# Tuning a nanobody against a halobacterial output domain-containing protein

Target, a halobacterial output domain-containing protein: MSPSSPTSSANARSYAVIEAVATEMDVHPTELPEKLYDVVDPGSLDSLFANKTPTDGTVTFTYCDYTVTVTANGDVSLE

Starting nanobody, numbered sequentially rather than by an antibody scheme: QVQLVESGGGLVQAGGSLRLSCAVSGRTDDDFSFGWFRQAPGKEREFVAGIMGSRGVKYVADSAKGRFTISRDNAKNSVYLQMDSLKPEDTALYYCAASVGSNNFFPFKLSDYDYWGQGTQVTVSS

Folding the sequences together gives this model.
């Protein structure tokens, strides 16, 4: 990640997951009970959604007791 | 040494469902990842869905999104692919594969997988 304004959508995916869960739990992101990188590697998440990957679909995992689904277009859903 | 044997393929009409099973024998760890691939006549083998390591992170190719679900039952040493809303373009030989790679990485290339089954045929008629 460059120190200039970020233009990559991949790191935005990981951040969007953290923000969505923190919002749902009504806590600051620093108060979340699990670190995202202990569940999924952010770099692997970036690679999976890159335009050249054949897996440009969805990823589903459990994080902070939510079932998180991330799609290639950037949507994050929780249940 | 790991052996994978697929079953559950068959002929089904469009809109129908099938559940593929992959029986896993030999030594495996919780760290193994499993995937389903398919190969239609005249095409290269392509990734369909995967399930990573002990955390069970699932990932599904765009062509199967919302229709196919991968799961694993460690007690039965089995991996499953539930296929719903089947289309004629899903017709292919389906392969189960296993990878001894990292739990937190998404193996999706053929070269990422170490063990392969012989495949089970799925044929979807219109």
């Amino acid at each position: 990640m460059s120190p200039s304004s970020p233009t990559s959508s991949a790191n935005a995916r990981s951040y969007a997951v953290i923000e969505a869960v923190a919002t749902e739990m009504d806590v600051h992101p620093t108060e979340l009970p699990e670190k995202l990188y202990d569940v999924v590697d952010p770099g692997s998440l970036d690679s999976l959604f890159a335009n050249k990957t054949p897996t440009d679909g969805t990823v589903t995992f459990t994080y902070c007791d939510y079932t998180v689904t991330v799609t290639a277009n950037g949507d994050v859903s929780l249940e | 040494q790991v052996q994978l044997v697929e079953s559950g393929g068959g002929l089904v009409q469009a809109g129908g469902s099938l559940r593929l099973s992959c029986a896993v024998s030999g030594r495996t760890d919780d760290d193994f990842s499993f995937g389903w691939f398919r190969q239609a006549p005249g095409k290269e083998r392509e990734f369909v869905a995967g399930i990573m390591g002990s955390r069970g992170v699932k990932y599904v190719a765009d062509s199967a999104k919302g229709r196919f679900t991968i799961s694993r039952d460690n007690a039965k040493n089995s991996v499953y692919l539930q296929m719903d809303s089947l289309k004629p373009e899903d017709t292919a030989l389906y392969y189960c594969a296993a990878s001894v790679g990292s739990n937190n990485f998404f193996p999706f290339k053929l070269s990422d997988y170490d063990y392969w089954g012989q495949g089970t045929q799925v044929t979807v008629s219109s």

All structures and binding effects here are predictions from modelled interfaces, not measurements.

## The CDR2 and CDR3 loops

Problem: Evaluate the binder edits R55Q and K58F in CDR2: better binder, worse binder, or equivalent?

Solution: A worse binder, by prediction. Two positive charges give way to an amide and an aromatic ring, but neither design docks reliably, so contacts cannot explain why. The start remains the incumbent, the best design so far, on which each variant is built.

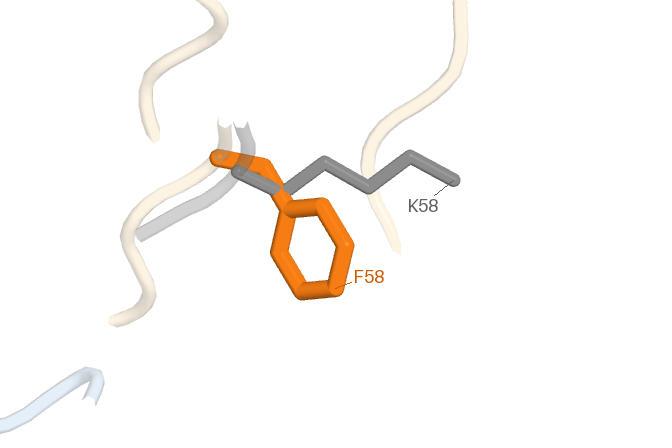
K58F, with the old binder overlaid on the new pose, the old side chain gray and the new orange; target residues, blue in close-ups, are too distant to draw. Here and below, any dashes link polar atoms that lie close in one sampled model; the text goes by what most predictions agree on, which may be fewer bonds.

Problem: I only have budget for variants that improve binding. Does Y59M in CDR2 with F106Y in CDR3 qualify?

Solution: It doesn't; predicted binding goes down. One aromatic side chain becomes a flexible thioether and another gains a hydroxyl, but there is still no dependable interface to interpret.

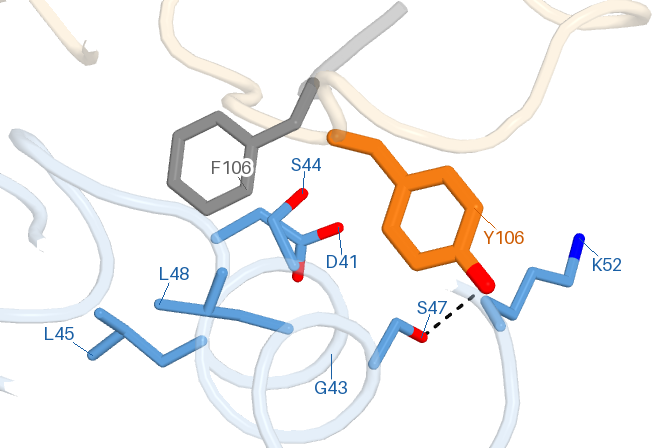
F106Y near target residues including D41, S44, L45 and L48.

## CDR3 positions 105 and 106

Problem: Could you help me understand how F105W and F106M affect recognition of the target?

Solution: Recognition is predicted to suffer. A larger ring at binder position 105 and a flexible chain at 106 leave the docking uncertain, so the cause is unclear. The start stays the incumbent.

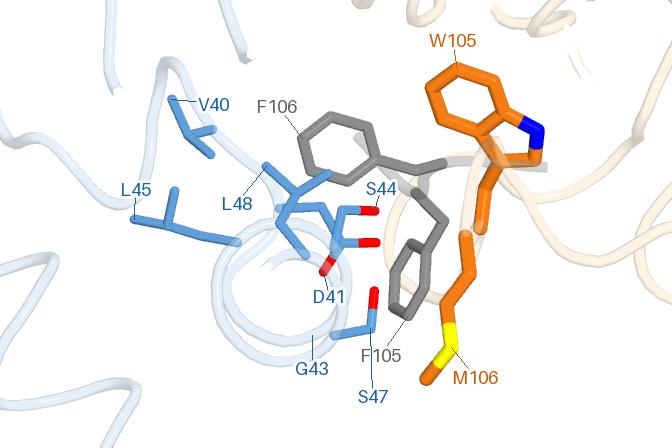
F105W and F106M near target V40, D41, S44 and L48.

Problem: Evaluate F105R with F106L: better, worse, or equivalent?

Solution: Better in the prediction, and both edits carry forward. A well-defined complex appears, with binder R105 resting against target D41. Binder L106 lies against target V40 and makes a backbone hydrogen bond to the helix residue S44. Arginine plausibly suits the acidic aspartate, and leucine the nonpolar valine, although neither edit can take sole credit.

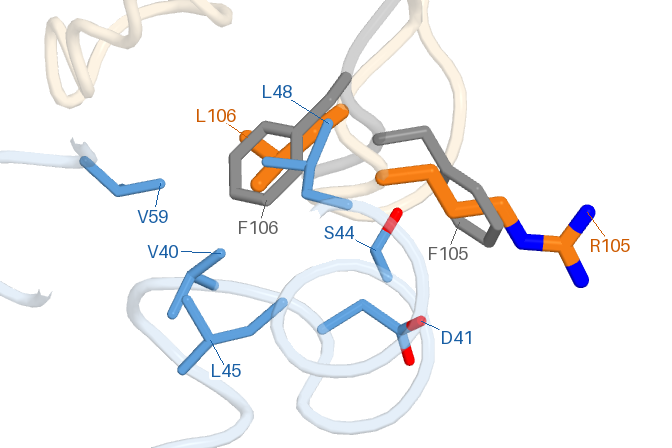
F105R and F106L with target V40, D41, S44, L45, L48 and V59.

Problem: My budget covers only improvements. Does R105Y with L106H qualify?

Solution: It doesn't; computed binding drops sharply. The incumbent's contacts with target D41, V40 and S44 give way to an uncertain placement. Losing the positive charge, setting a polar histidine beside valine, or both could be responsible.

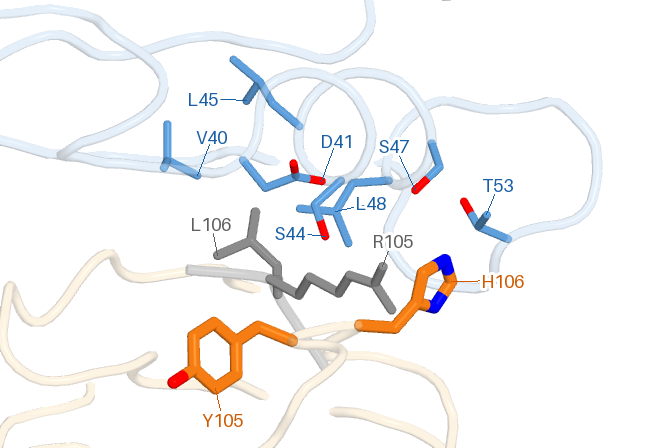
R105Y and L106H overlaid on the earlier pose, near target V40, D41 and S44.

## Across both loops

Problem: What do V57F in CDR2 and F108P in CDR3 do to recognition?

Solution: Predicted recognition suffers badly. In the incumbent, binder V57 meets target F61, while binder F108 covers target L48, T53, P54 and T55. The variant has no reliable binding mode. Phenylalanine may crowd the first site, while proline removes a broad nonpolar surface and constrains the loop.

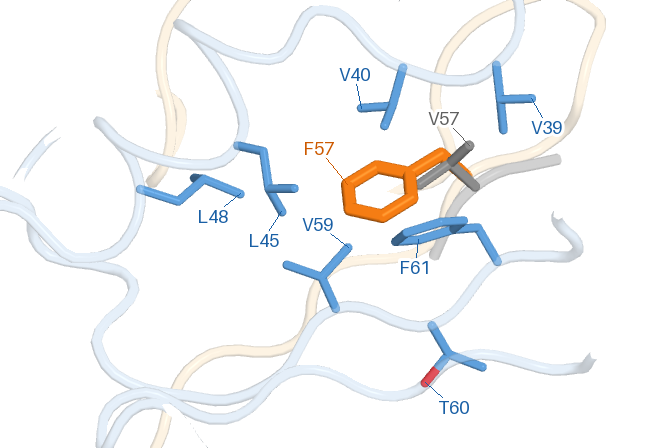
V57F overlaid on the earlier pose, near target V39, V40, V59 and F61.

Problem: Evaluate N104T with L106S in CDR3: better binder, worse binder, or equivalent?

Solution: A far worse binder, as modelled, with no settled placement. Binder N104 had hydrogen-bonded to the backbone of target Y37, nestled against V39, V40 and D41, and paired backbones with D41. Threonine probably cannot match the amide's reach, and serine offers target V40 little of leucine's nonpolar surface.

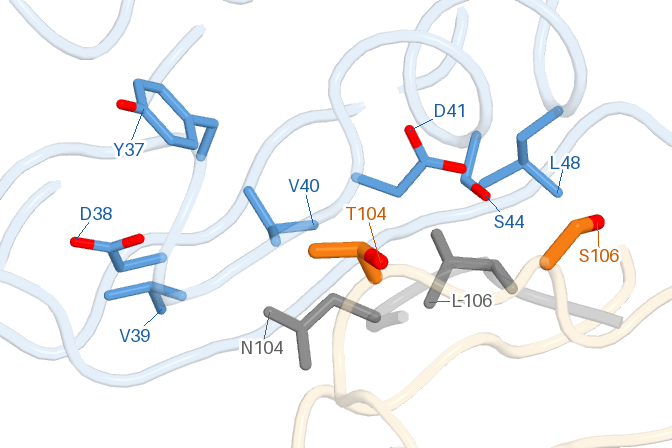
N104T and L106S beside target Y37 through D41, S44 and L48.

Problem: I can only pay for stronger binders. Does K58I with Y59F in CDR2 qualify?

Solution: It qualifies; predicted binding goes up, making this the incumbent. Binder position 58 keeps its backbone hydrogen bond with target T60. Where binder Y59 met only target V59, F59 also reaches L48, T55, G57 and T58. Shedding the hydroxyl may let the ring settle against this partly nonpolar surface, though K58I could contribute.

Elsewhere, binder V57 gains target V40, and binder D62 pairs backbones with target D56 despite their like charges. Binder F47 and K65 lose contact with target T55 and T58, respectively.

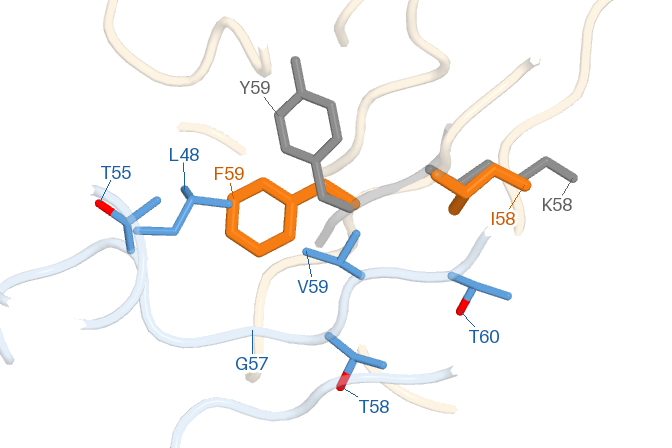
K58I and Y59F with target L48, T55 and G57 through T60.

Problem: I wonder how S54R and G56Q in CDR2 affect recognition.

Solution: Recognition is predicted to improve, and both edits join the incumbent. The contacts do not explain it: binder G56 only grazed target T60, and neither S54 nor the new R54 and Q56 engages the target consistently. Extra positive charge facing an acidic target, or a less flexible loop, might help.

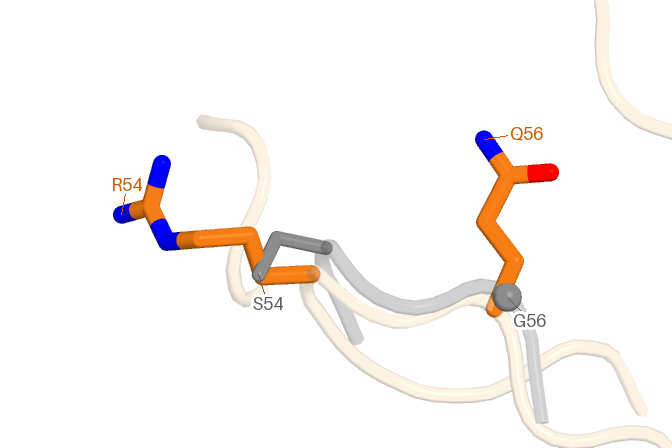
S54R and G56Q, with no target residue near enough to draw.

Problem: Evaluate R105F with L106F in CDR3: better, worse, or equivalent?

Solution: Far worse, by prediction. Restoring the original phenylalanines makes docking unreliable even with the updated CDR2. In the incumbent, binder L106 sits against target V40 and S44, while binder R105 only brushes target D41 and S44. Arginine could still matter through electrostatic attraction, which needs no tight packing.

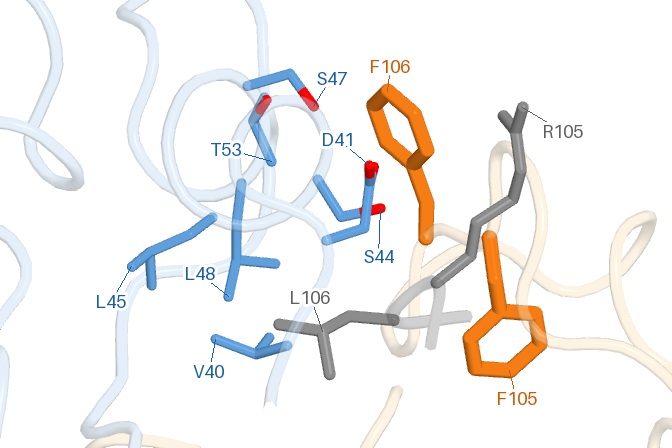
R105F and L106F overlaid on the earlier pose, near target V40, D41, S44 and L48.

## Around CDR2 and the target strand

Problem: With budget only for improvements, should I include R55M with F59N?

Solution: No; expected binding falls steeply. Binder R55 had formed a salt bridge with target E34, leaned on V39 and hydrogen-bonded to the backbone of T62. Neutral methionine keeps none of this. Binder F59 had spanned target L48, F49, T55 and G57 through V59, whereas the small, polar asparagine merely skims L48 and D56. Binder D62 also loses target D56, although binder F108 gains target S47.

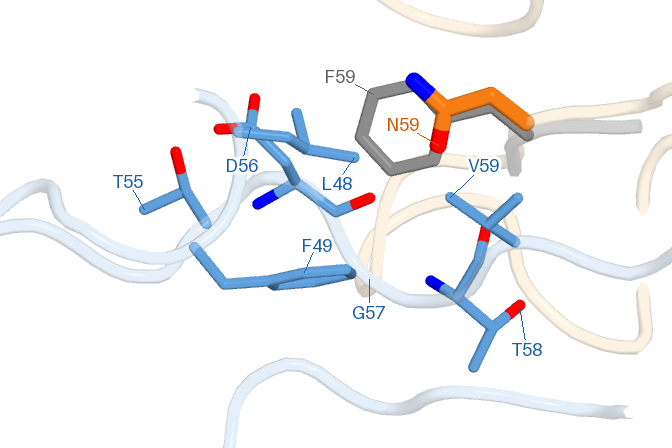
F59N with target L48, F49 and T55 through V59.

Problem: How do M52A in CDR2 and N103G in CDR3 change recognition?

Solution: Modelled recognition suffers greatly. Direct contacts say little, since binder M52 had no consistent partner, N103 only grazed target D41, and neither replacement engages. However, binder F59 loses target L48, G57 and T58, while binder K65 regains T58. The trimmed side chains may have supported the loops' shapes.

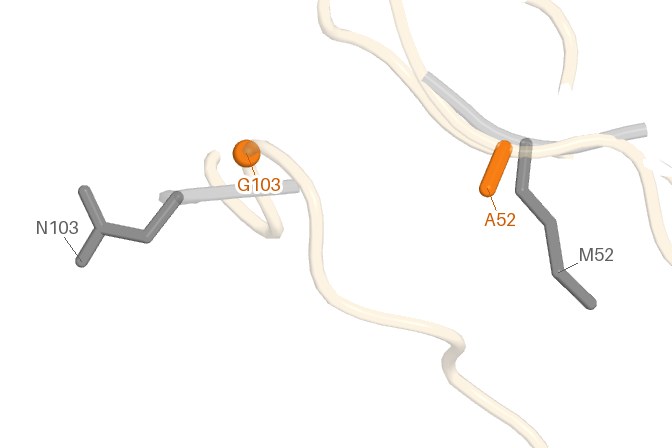
M52A and N103G, with no target residue within drawing distance.

Problem: Evaluate R55N with F59L: better binder, worse binder, or equivalent?

Solution: A worse binder is predicted. Binder N55 still touches target V39 and hydrogen-bonds to the backbones of D38 and V39, but loses the links to E34 and T62. Binder L59 keeps only target L48, and binder K65 picks up target T58. The new hydrogen bonds may partly offset the missing charge and ring.

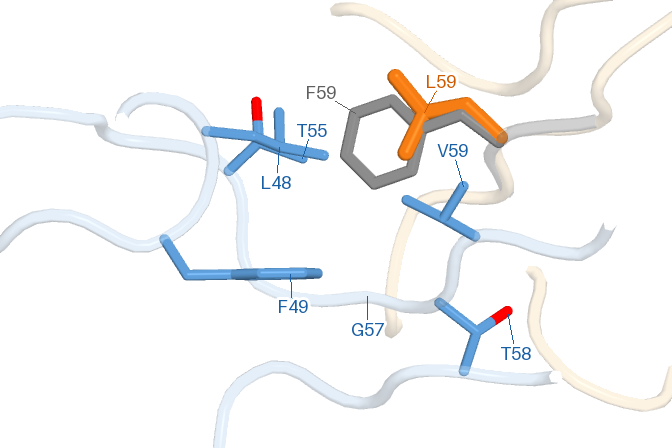
F59L with target L48, F49, T55 and G57 through V59.

Problem: Only better binders fit my budget. Does V57I with F59L qualify?

Solution: It doesn't; predicted binding goes far down. Binder I57 meets target V40 and F61 just as valine did, while binder L59 again keeps only target L48. Binder R55 shifts its hydrogen bond from the backbone of target T62 to D38, and binder K65 gains target T58. Leucine's smaller footprint is a likely cost, and isoleucine's extra bulk may add another.

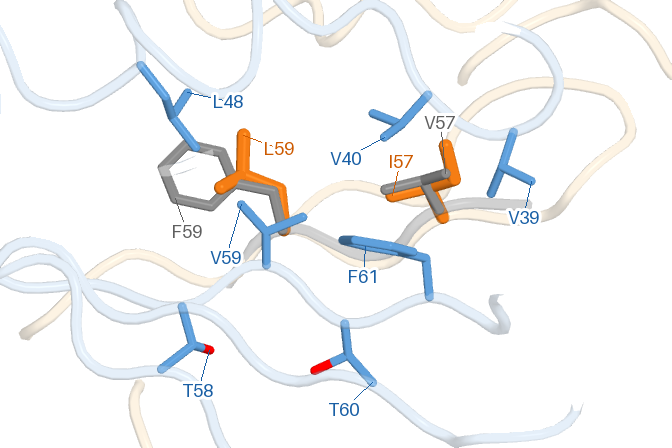
V57I and F59L near target V40, L48, V59 and F61.

Problem: Can you explain the effect of R55P and I58V on recognition?

Solution: Recognition suffers heavily in the prediction. Binder V58 preserves the backbone bond with target T60, but binder P55 loses arginine's contacts with target E34, V39 and T62. That points toward the proline, without isolating it.

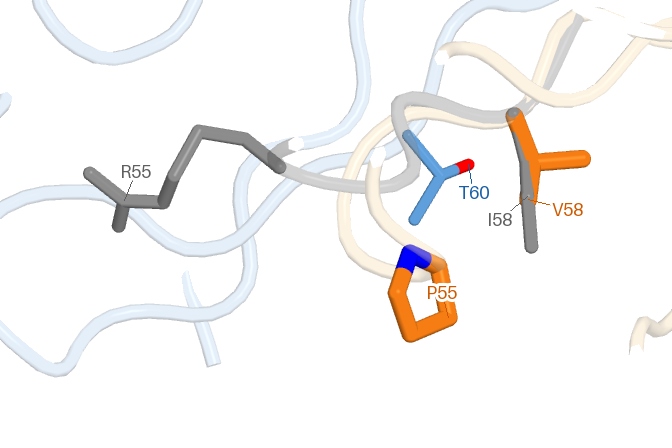
R55P and I58V near target T60, with the old binder overlaid on the new pose.

Problem: Evaluate R55Y with V57P: better, worse, or equivalent?

Solution: Far worse, as computed, and the variant no longer docks convincingly. Tyrosine cannot replace the salt bridge to target E34. Proline, replacing the valine that met target V40 and F61, may distort the binder segment running alongside the target strand.

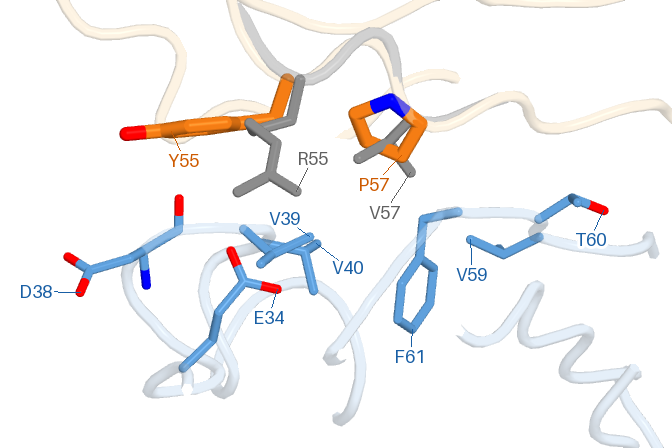
R55Y and V57P overlaid on the earlier pose, near target E34, V39, V40 and F61.

## CDR3 positions 104 to 108, alongside CDR2

Problem: I am funding only gains in binding. Does R55Y with F108W qualify?

Solution: It doesn't; predicted binding declines steeply, with no trustworthy placement. The binder again gives up its charge partner for target E34, and tryptophan may be too bulky where binder F108 meets target L48. The two effects cannot be separated.

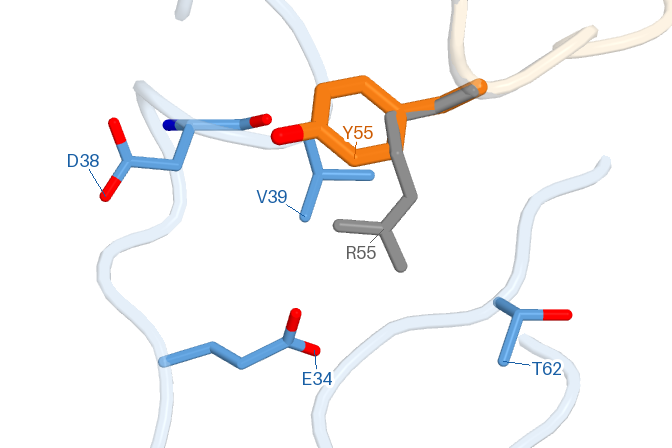
R55Y overlaid on the earlier pose, with target E34, D38, V39 and T62.

Problem: I wonder what I58T and N104P mean for recognition.

Solution: Predicted recognition is much poorer. Binder T58 retains the backbone bond to target T60. Binder N104 had hydrogen-bonded to the backbones of target Y37, D38 and D41 and touched V39 and V40, but P104 only brushes D41. Proline has neither a side-chain amide nor a backbone NH to donate, which probably contributes.

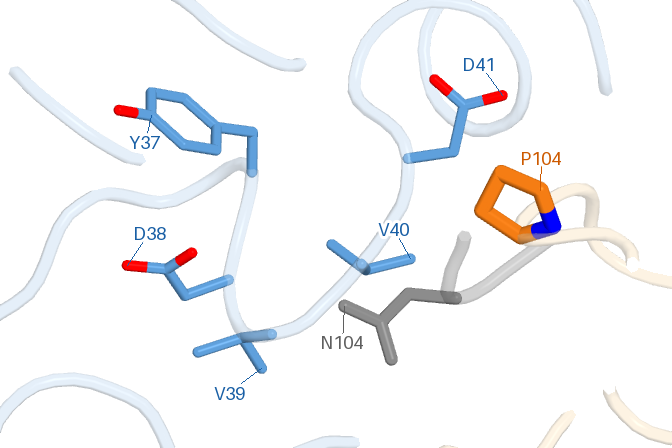
N104P beside target Y37 through D41.

Problem: Evaluate L106F with F108L: better binder, worse binder, or equivalent?

Solution: A worse binder, by prediction. Binder F106 keeps target V40 and S44 and adds L45, L48 and V59, but loses the backbone hydrogen bond to S44. Binder L108 still meets target L48, while binder F59 loses target T58. Touching more residues need not mean fitting better. F106 does dock here alongside R105, which hints that losing arginine mattered when R105F and L106F came together.

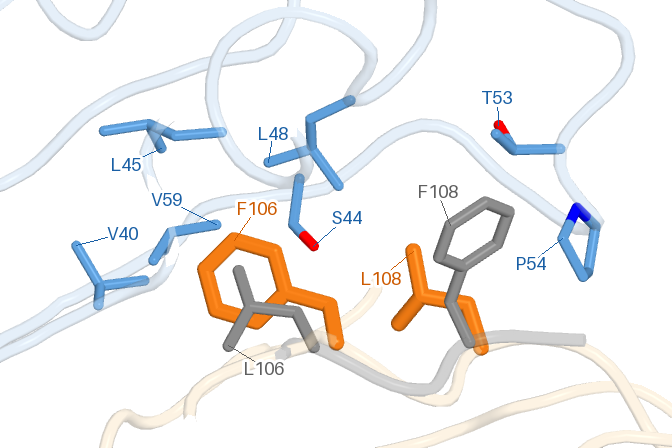
L106F and F108L near target V40, S44, L45, L48 and V59.

## The whole interface

The best design overall carries S54R, G56Q, K58I, Y59F, F105R and F106L. It has a confidently modelled interface and is predicted to bind far better than the start.

Final sequence: QVQLVESGGGLVQAGGSLRLSCAVSGRTDDDFSFGWFRQAPGKEREFVAGIMGRRQVIFVADSAKGRFTISRDNAKNSVYLQMDSLKPEDTALYYCAASVGSNNRLPFKLSDYDYWGQGTQVTVSS

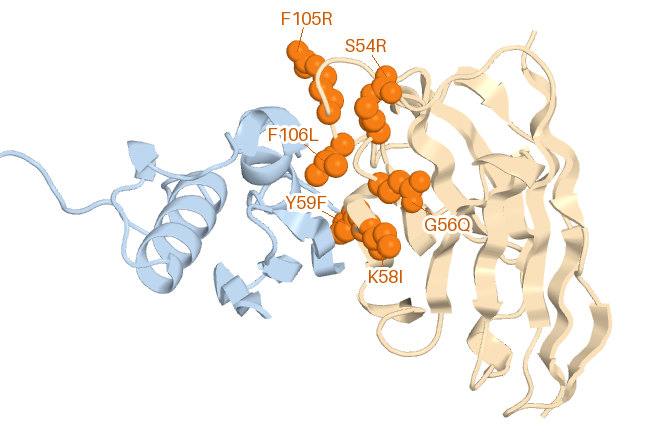
The final complex, with the target pale blue, the binder pale orange and side chains that differ from the start as orange spheres.

What does this target want from a binder? The predictions favor backbone pairing along its strand and the adjoining loop, with binder I58, V60 and D62 bonding to target T60, T58 and D56, respectively. Around that pairing, they favor arginine at binder position 55 for target E34, a compact valine at 57 for target V40 and F61, and phenylalanine at 59 for the patch around target L48, F49 and V59.

In CDR3, they favor asparagine at 104 to hydrogen-bond with the target backbone, arginine at 105 near target D41, leucine at 106 against target V40 and S44, and phenylalanine at 108 on target L48. The binder pairs R54 with Q56 and M52 with N103 are also worth keeping, despite little direct contact.

The predictions argue against proline at the binder's contact positions, removing the arginines at 55 or 105, shrinking F59, and placing aromatic rings at both 105 and 106. Because every variant carries two edits, each preference at a single position remains an inference.